Scientist: The site on this bacterial 2'-5' RNA ligase family protein mixes aromatic rings and prolines with charged side chains. How does a helical minibinder cover the nonpolar patches while accommodating the charges?

Target sequence: MTSSTEAPLLVTAELEPEAFARLDGLRRRYFPPERNVIPAHVSLFHHLPASEQDAVEAALEVVSERPAPTLRFTKLRSLGRGMAVDVEAPGLSPVHRELSRAFAEWLTPQDRQPFRPHVTLMNKAAVEEAKAALEELSADWSAFDSHAPALLLWRYLGGPWEPVRRFPFTGRAG

Starting binder: SEEEKKLEKLVKDFIAAYKSYLEMRKQYKEKTGKPNSPVLDEQMKQLNEYMEKLIKKAKELGRDDLVKELKKLKNQ

Predicted structure:
Amino acid sequence: MTSSTEAPLLVTAELEPEAFARLDGLRRRYFPPERNVIPAHVSLFHHLPASEQDAVEAALEVVSERPAPTLRFTKLRSLGRGMAVDVEAPGLSPVHRELSRAFAEWLTPQDRQPFRPHVTLMNKAAVEEAKAALEELSADWSAFDSHAPALLLWRYLGGPWEPVRRFPFTGRAG
Amino acid sequence: SEEEKKLEKLVKDFIAAYKSYLEMRKQYKEKTGKPNSPVLDEQMKQLNEYMEKLIKKAKELGRDDLVKELKKLKNQ
Repeated sequence: MTSSTEAPLLVTAELEPEAFARLDGLRRRYFPPERNVIPAHVSLFHHLPASEQDAVEAALEVVSERPAPTLRFTKLRSLGRGMAVDVEAPGLSPVHRELSRAFAEWLTPQDRQPFRPHVTLMNKAAVEEAKAALEELSADWSAFDSHAPALLLWRYLGGPWEPVRRFPFTGRAG
Repeated sequence: SEEEKKLEKLVKDFIAAYKSYLEMRKQYKEKTGKPNSPVLDEQMKQLNEYMEKLIKKAKELGRDDLVKELKKLKNQ
């Protein structure tokens, strides 16, 4: 059993309620139910050391002292066994870059990859099921705008994520 | 109408998303033994505020059925 002091930390951008409702609703519709154990999210970092939680929180406090970034949910794309929506978020890029510098010695290979924000709508399905779902959703899909009100810190406990702390952005985008 | 169909879809998606958060809150209590998470409380507050906007729009469109569905969520 992983103790809470050993469980890795994750960072996501919070989705405001209307975008959350739309995107999480799509996950509930398309994501295999036994695999759909977390709500819709935009990941910034997937694996940070629990032993450094105080430093992680301090960095999140600093970077959130800026207006809430705008988000644009743009294109659907295939994940092979799933689908995602790409996110255009120019204001989130400097947030991610600043945090990457602060976390540099702890980053896993996954977290060192170029930042490509997205929301996974479906994964771990049969390939033909994922292809059909993408075709169906694409027929009615339109890009839409939103914003990220906060950064969220989570702990991974082998299943659902445990919320640790919310770091609100100091202002509104736009 | 188009406006009613749009609202029906928003309400359906919202109910699903709200239930996902209720489950997350339940799991938090089970895993930690604590009654509440400040993170989840703030997120639920925001969802409840959005729910009131949906209820208002449903009332404006005469959709008492959608109002009843949303109010059931508040009482869970």

Colleague: All structures and outcomes here are computed, not measured. Binder helix 1 runs past the target helix bearing F20, A21, D24 and R28, while helix 2 meets target P17 and the strand around P163 and R166. Each step is compared with the parent, the best design so far.

Scientist: What does S20T/Q27F do to the binder?

Colleague: In helix 1, S20 hydrogen-bonds to target D24, and Q27 grazes target P160. The pair comes out far ahead in the prediction and becomes the parent. T20 hydrogen-bonds to target D24 and R28 and touches P39, F27 lies against target L157 and P160, and binder E23 gains a salt bridge to R28. Both substitutions plausibly add nonpolar contact, so neither gets sole credit.

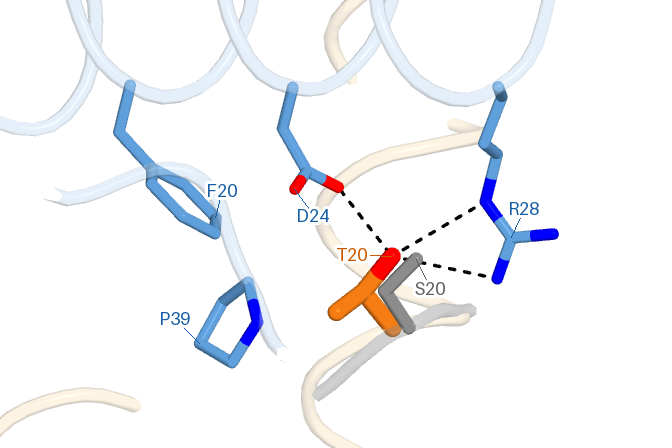
S20T beside target F20, D24, R28 and P39, with the old side chain gray, the new one orange and target residues blue. In every panel, a dashed line is a polar contact in that particular model; the description keeps to bonds found in a majority of the models.

Scientist: And L40A/Y50L, in helix 2?

Colleague: L40 rests on target P163, and Y50 on target P17 and E18. This is computed to be strongly unfavorable. A40 loses steady contact and L50 keeps only P17, so the smaller side chains probably cover too little.

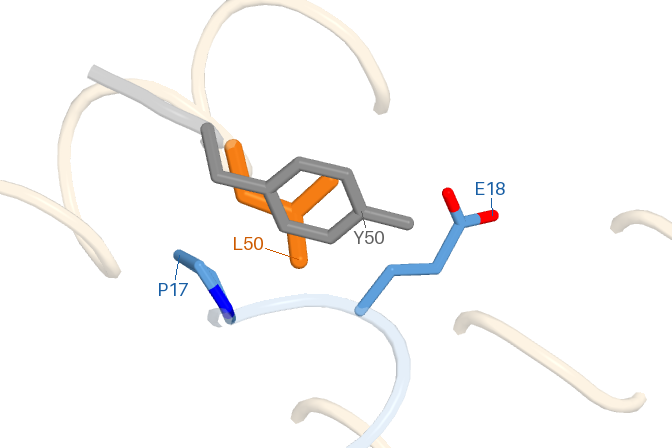
Y50L with target P17 and E18.

Scientist: What about A16E/Q46R?

Colleague: The backbone of A16 hydrogen-bonds to target R28, while Q46, in helix 2, skims target E14, P17 and R166. The variant comes out behind in the prediction. E16 forms a salt bridge with R28 and R46 with E14, but R46 also approaches R166. Repulsion and the lost backbone bond may outweigh the new bridges.

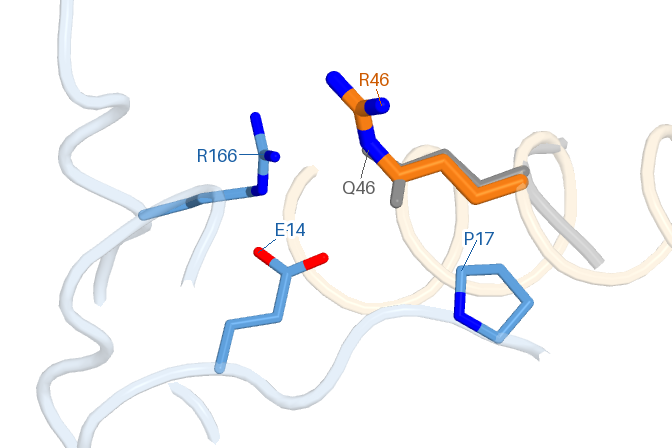
Q46R among target E14, P17 and R166.

Scientist: How does L10N/Y50K fare?

Colleague: L10, in helix 1, leans on target R22, and Y50 covers target P17 and E18. The prediction puts it far behind, with no reliable placement of the binder. Losing the ring and the leucine may remove needed nonpolar surface.

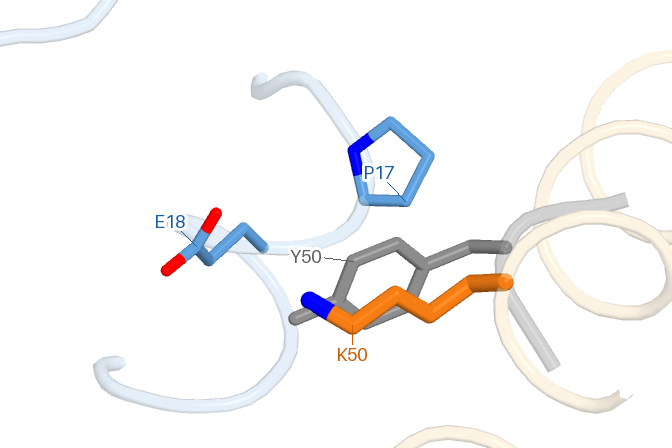
Y50K near target P17 and E18.

Scientist: And A17G/E42H?

Colleague: A17, in helix 1, nestles against target F20 and A21, and E42, in helix 2, against target R166. The computed effect is very unfavorable. G17 only brushes F20 and D24. H42 hydrogen-bonds to R166, but binder V39 loses that residue. Glycine likely leaves a gap and loosens the helix, while histidine gives up a complementary charge.

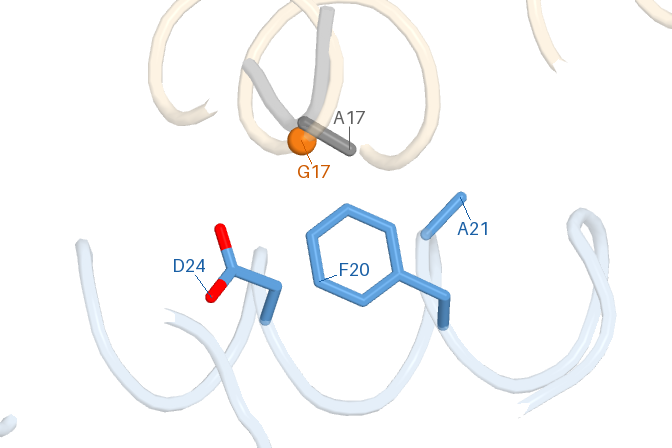
A17G beside target F20, A21 and D24.

Scientist: What happens with F14M/T20I?

Colleague: F14, in helix 1, touches target A21, and T20 bonds to target D24 and R28. This lands far behind in the prediction, and the model cannot settle on a complex. Isoleucine lacks the hydroxyl for those bonds, though losing the F14 ring could also matter.

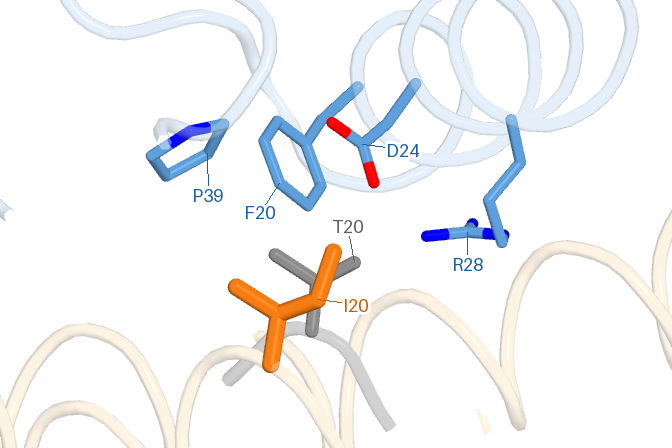
T20I with target F20, D24, R28 and P39.

Scientist: And T20A/S37K?

Colleague: T20 has those same partners, and S37, in the binder's loop, just reaches target P163. It is computed to be highly unfavorable, with no trustworthy binding geometry. The missing hydroxyl is again a suspect, although K37 may contribute.

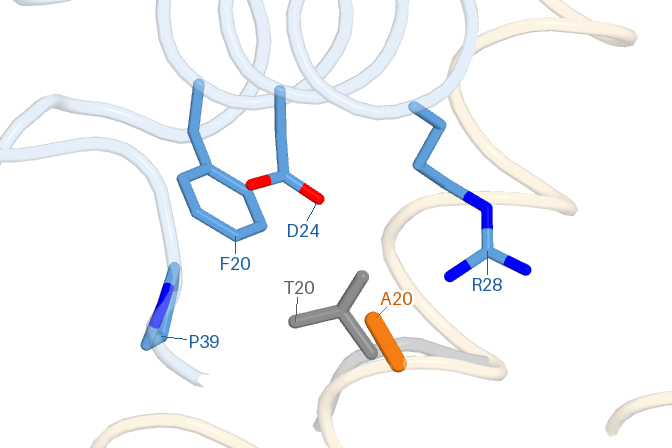
T20A with target F20, D24, R28 and P39.

Scientist: What of A17V/K31M?

Colleague: A17 sits against target F20 and A21, and K31, further along helix 1, against target L157. The pair comes out well behind in the prediction, its position on the target uncertain. Branched valine may crowd a space that fits alanine.

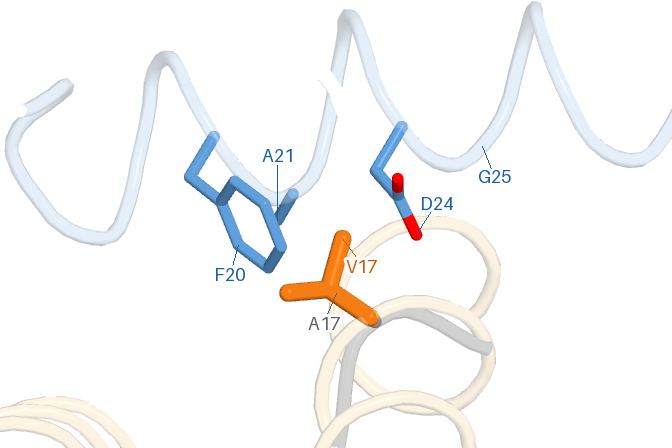
A17V, laid onto the parent's pose, with target F20, A21, D24 and G25.

Scientist: How about Y21V/K31Q?

Colleague: Y21, in helix 1, contacts target F20, and K31 contacts target L157. This is computed to be favorable and is carried forward. V21 still meets F20, but Q31 hardly reaches L157. Binder T20 loses target P39, and binder E23 its salt bridge. The contacts don't explain the gain.

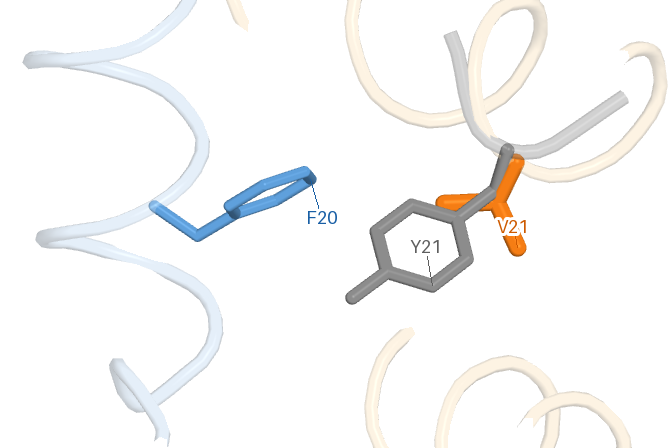
Y21V next to target F20.

Scientist: And P38E/Q46E?

Colleague: P38, in helix 2, has no lasting target contact, and Q46 lightly touches target E14, P17, P149 and R166. The design comes out behind in the prediction. E38 finds no steady partner, while E46 pairs with R166 but lies near E14. Between opposite charges, either sign at binder position 46 seems to meet some repulsion.

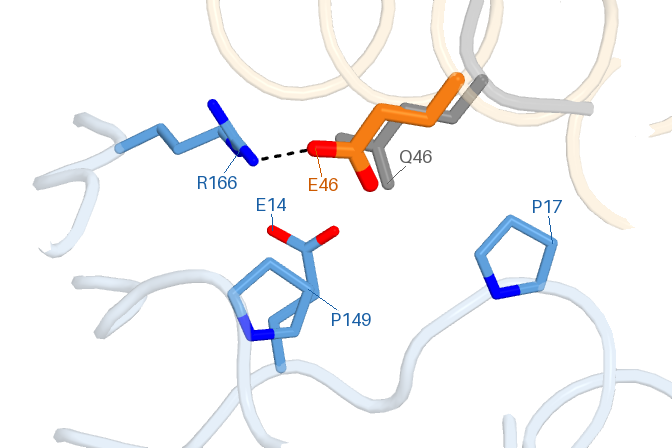
Q46E among target E14, P17, P149 and R166.

Scientist: What does L10I/Y50E give?

Colleague: L10 now only grazes target E18 and R22, while Y50 rests on P17 and E18. The computed result is sharply unfavorable, even though binder T20 gains contact with target D24 and P39. I10 loses touch, and E50 keeps P17 but brings its charge near E18. Every replacement of Y50 so far removes the ring, which suggests that its broad face matters.

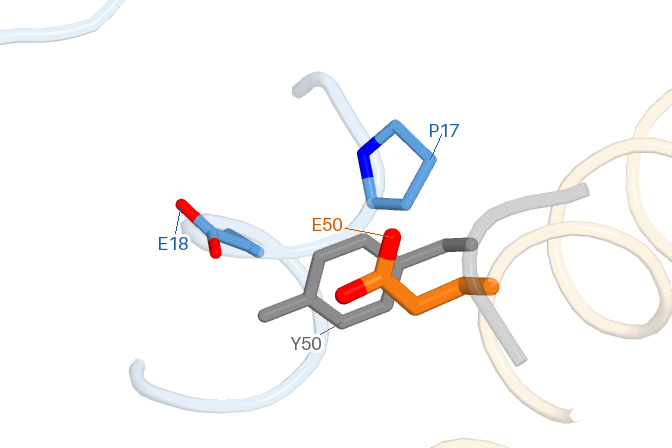
Y50E beside target P17 and E18.

Scientist: And L10Q/L47I?

Colleague: L10 skims target E18 and R22, and L47, in helix 2, lies on target P17. The prediction puts this pair ahead, making it the parent. Q10 just reaches E18, and I47 meets target F20. Binder A17 and T20 gain contact with target D24, and binder D13 with R22, so helix 1 may seat more closely.

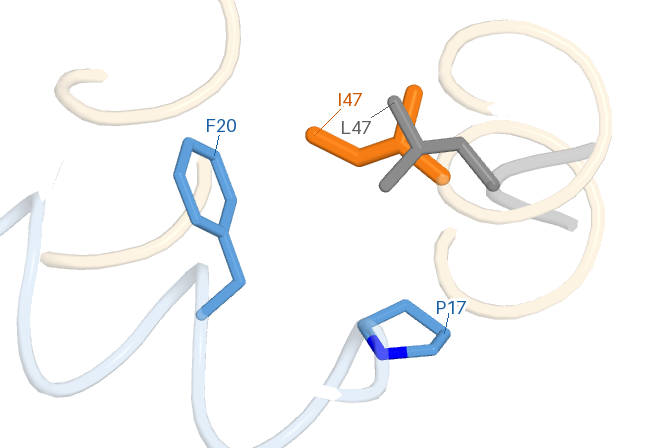
L47I with target P17 and F20.

Scientist: What about Q31E/I47L?

Colleague: Q31 brushes target M1 and L157, and I47 touches target F20. It comes out about level in the prediction, so the parent stays. E31 has no steady contact, and L47 returns to P17. Binder D13 gains target G25, while binder A16 loses its backbone bond and Y50 loses target A21. Either nonpolar residue seems acceptable at 47, unless the substitutions offset each other.

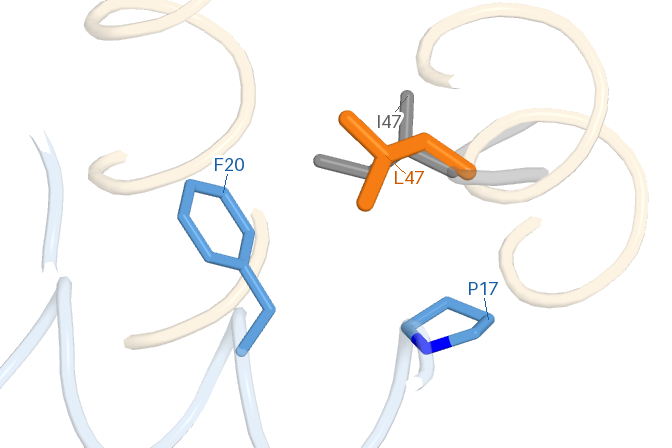
I47L with target P17 and F20.

Scientist: And E42R/Q46N?

Colleague: E42 lies against target R166, and Q46 now against target P17. This is computed to be markedly unfavorable. N46 keeps P17 and hydrogen-bonds to target E14, but R42 sets a positive charge beside R166, the likelier cost.

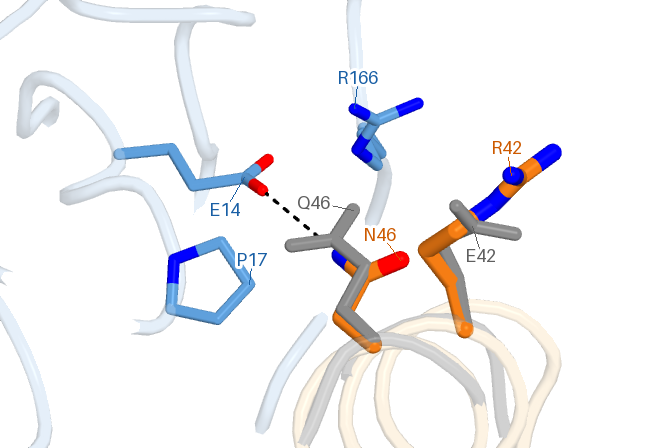
Q46N and E42R with target E14, P17 and R166.

Scientist: How does A17W/T20R do?

Colleague: A17 fits against target F20, A21 and D24, and T20 bonds to D24 and R28. The variant falls far behind in the prediction, with no dependable docking. Both side chains are probably too large for this close approach, and arginine would face target R28.

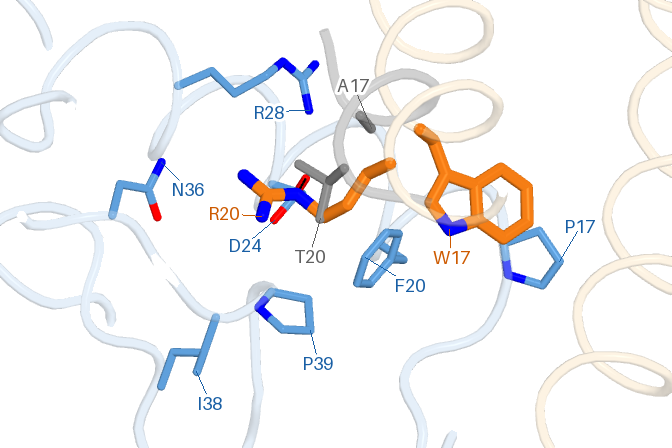
T20R and A17W with target P17, F20, D24, R28, N36, I38 and P39.

Scientist: And Q31N/Q43P?

Colleague: Q31 skims target M1 and L157, and Q43, within helix 2, skims target F20. The pair is computed to be heavily unfavorable, and the binder's placement is unresolved. Proline lacks a backbone amide hydrogen and likely disrupts the helix.

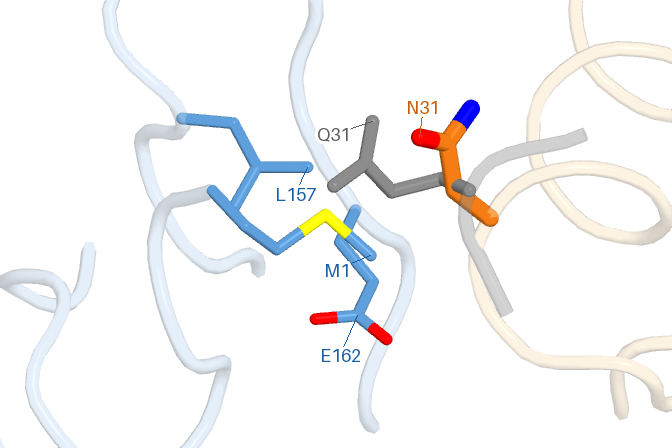
Q31N near target M1, L157 and E162.

Scientist: Which design is best overall?

Colleague: The one carrying L10Q/S20T/Y21V/Q27F/K31Q/L47I. It comes out far ahead of the start in the prediction, with a confidently modelled interface in which binder T20 again touches target P39 and binder E23 again pairs with target R28.

Final binder: SEEEKKLEKQVKDFIAAYKTVLEMRKFYKEQTGKPNSPVLDEQMKQINEYMEKLIKKAKELGRDDLVKELKKLKNQ

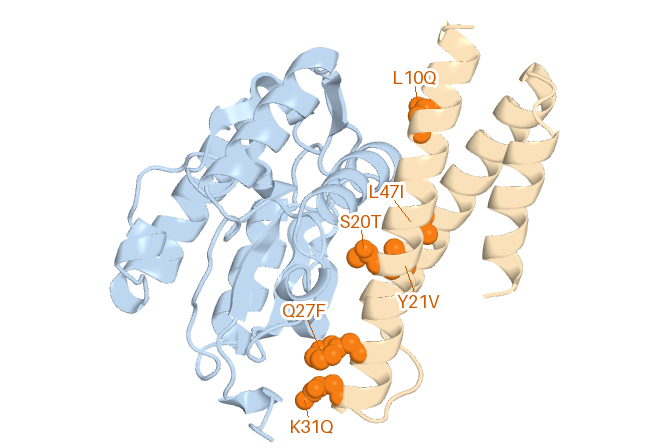
The final complex, with the target pale blue, the binder pale orange and side chains that differ from the start as orange spheres.

Scientist: So what does this target want from a binder?

Colleague: Substitutions came in pairs, so individual roles are inferred. The predictions favor alanine at binder position 17, against target F20 and A21, and a small hydroxyl residue at 20, threonine here, bridging target D24 and R28. Around them go nonpolar contacts from the binder: F27 on target L157 and P160, L40 on P163, V21 and I47 on F20, and the Y50 ring over P17 and E18. Near target R166, they favor glutamate at binder position 42 and neutral glutamine at 46. They disfavor bulk or glycine at 17, losing the hydroxyl at 20 or the ring at 50, proline in mid-helix, and salt bridges that also bring like charges together.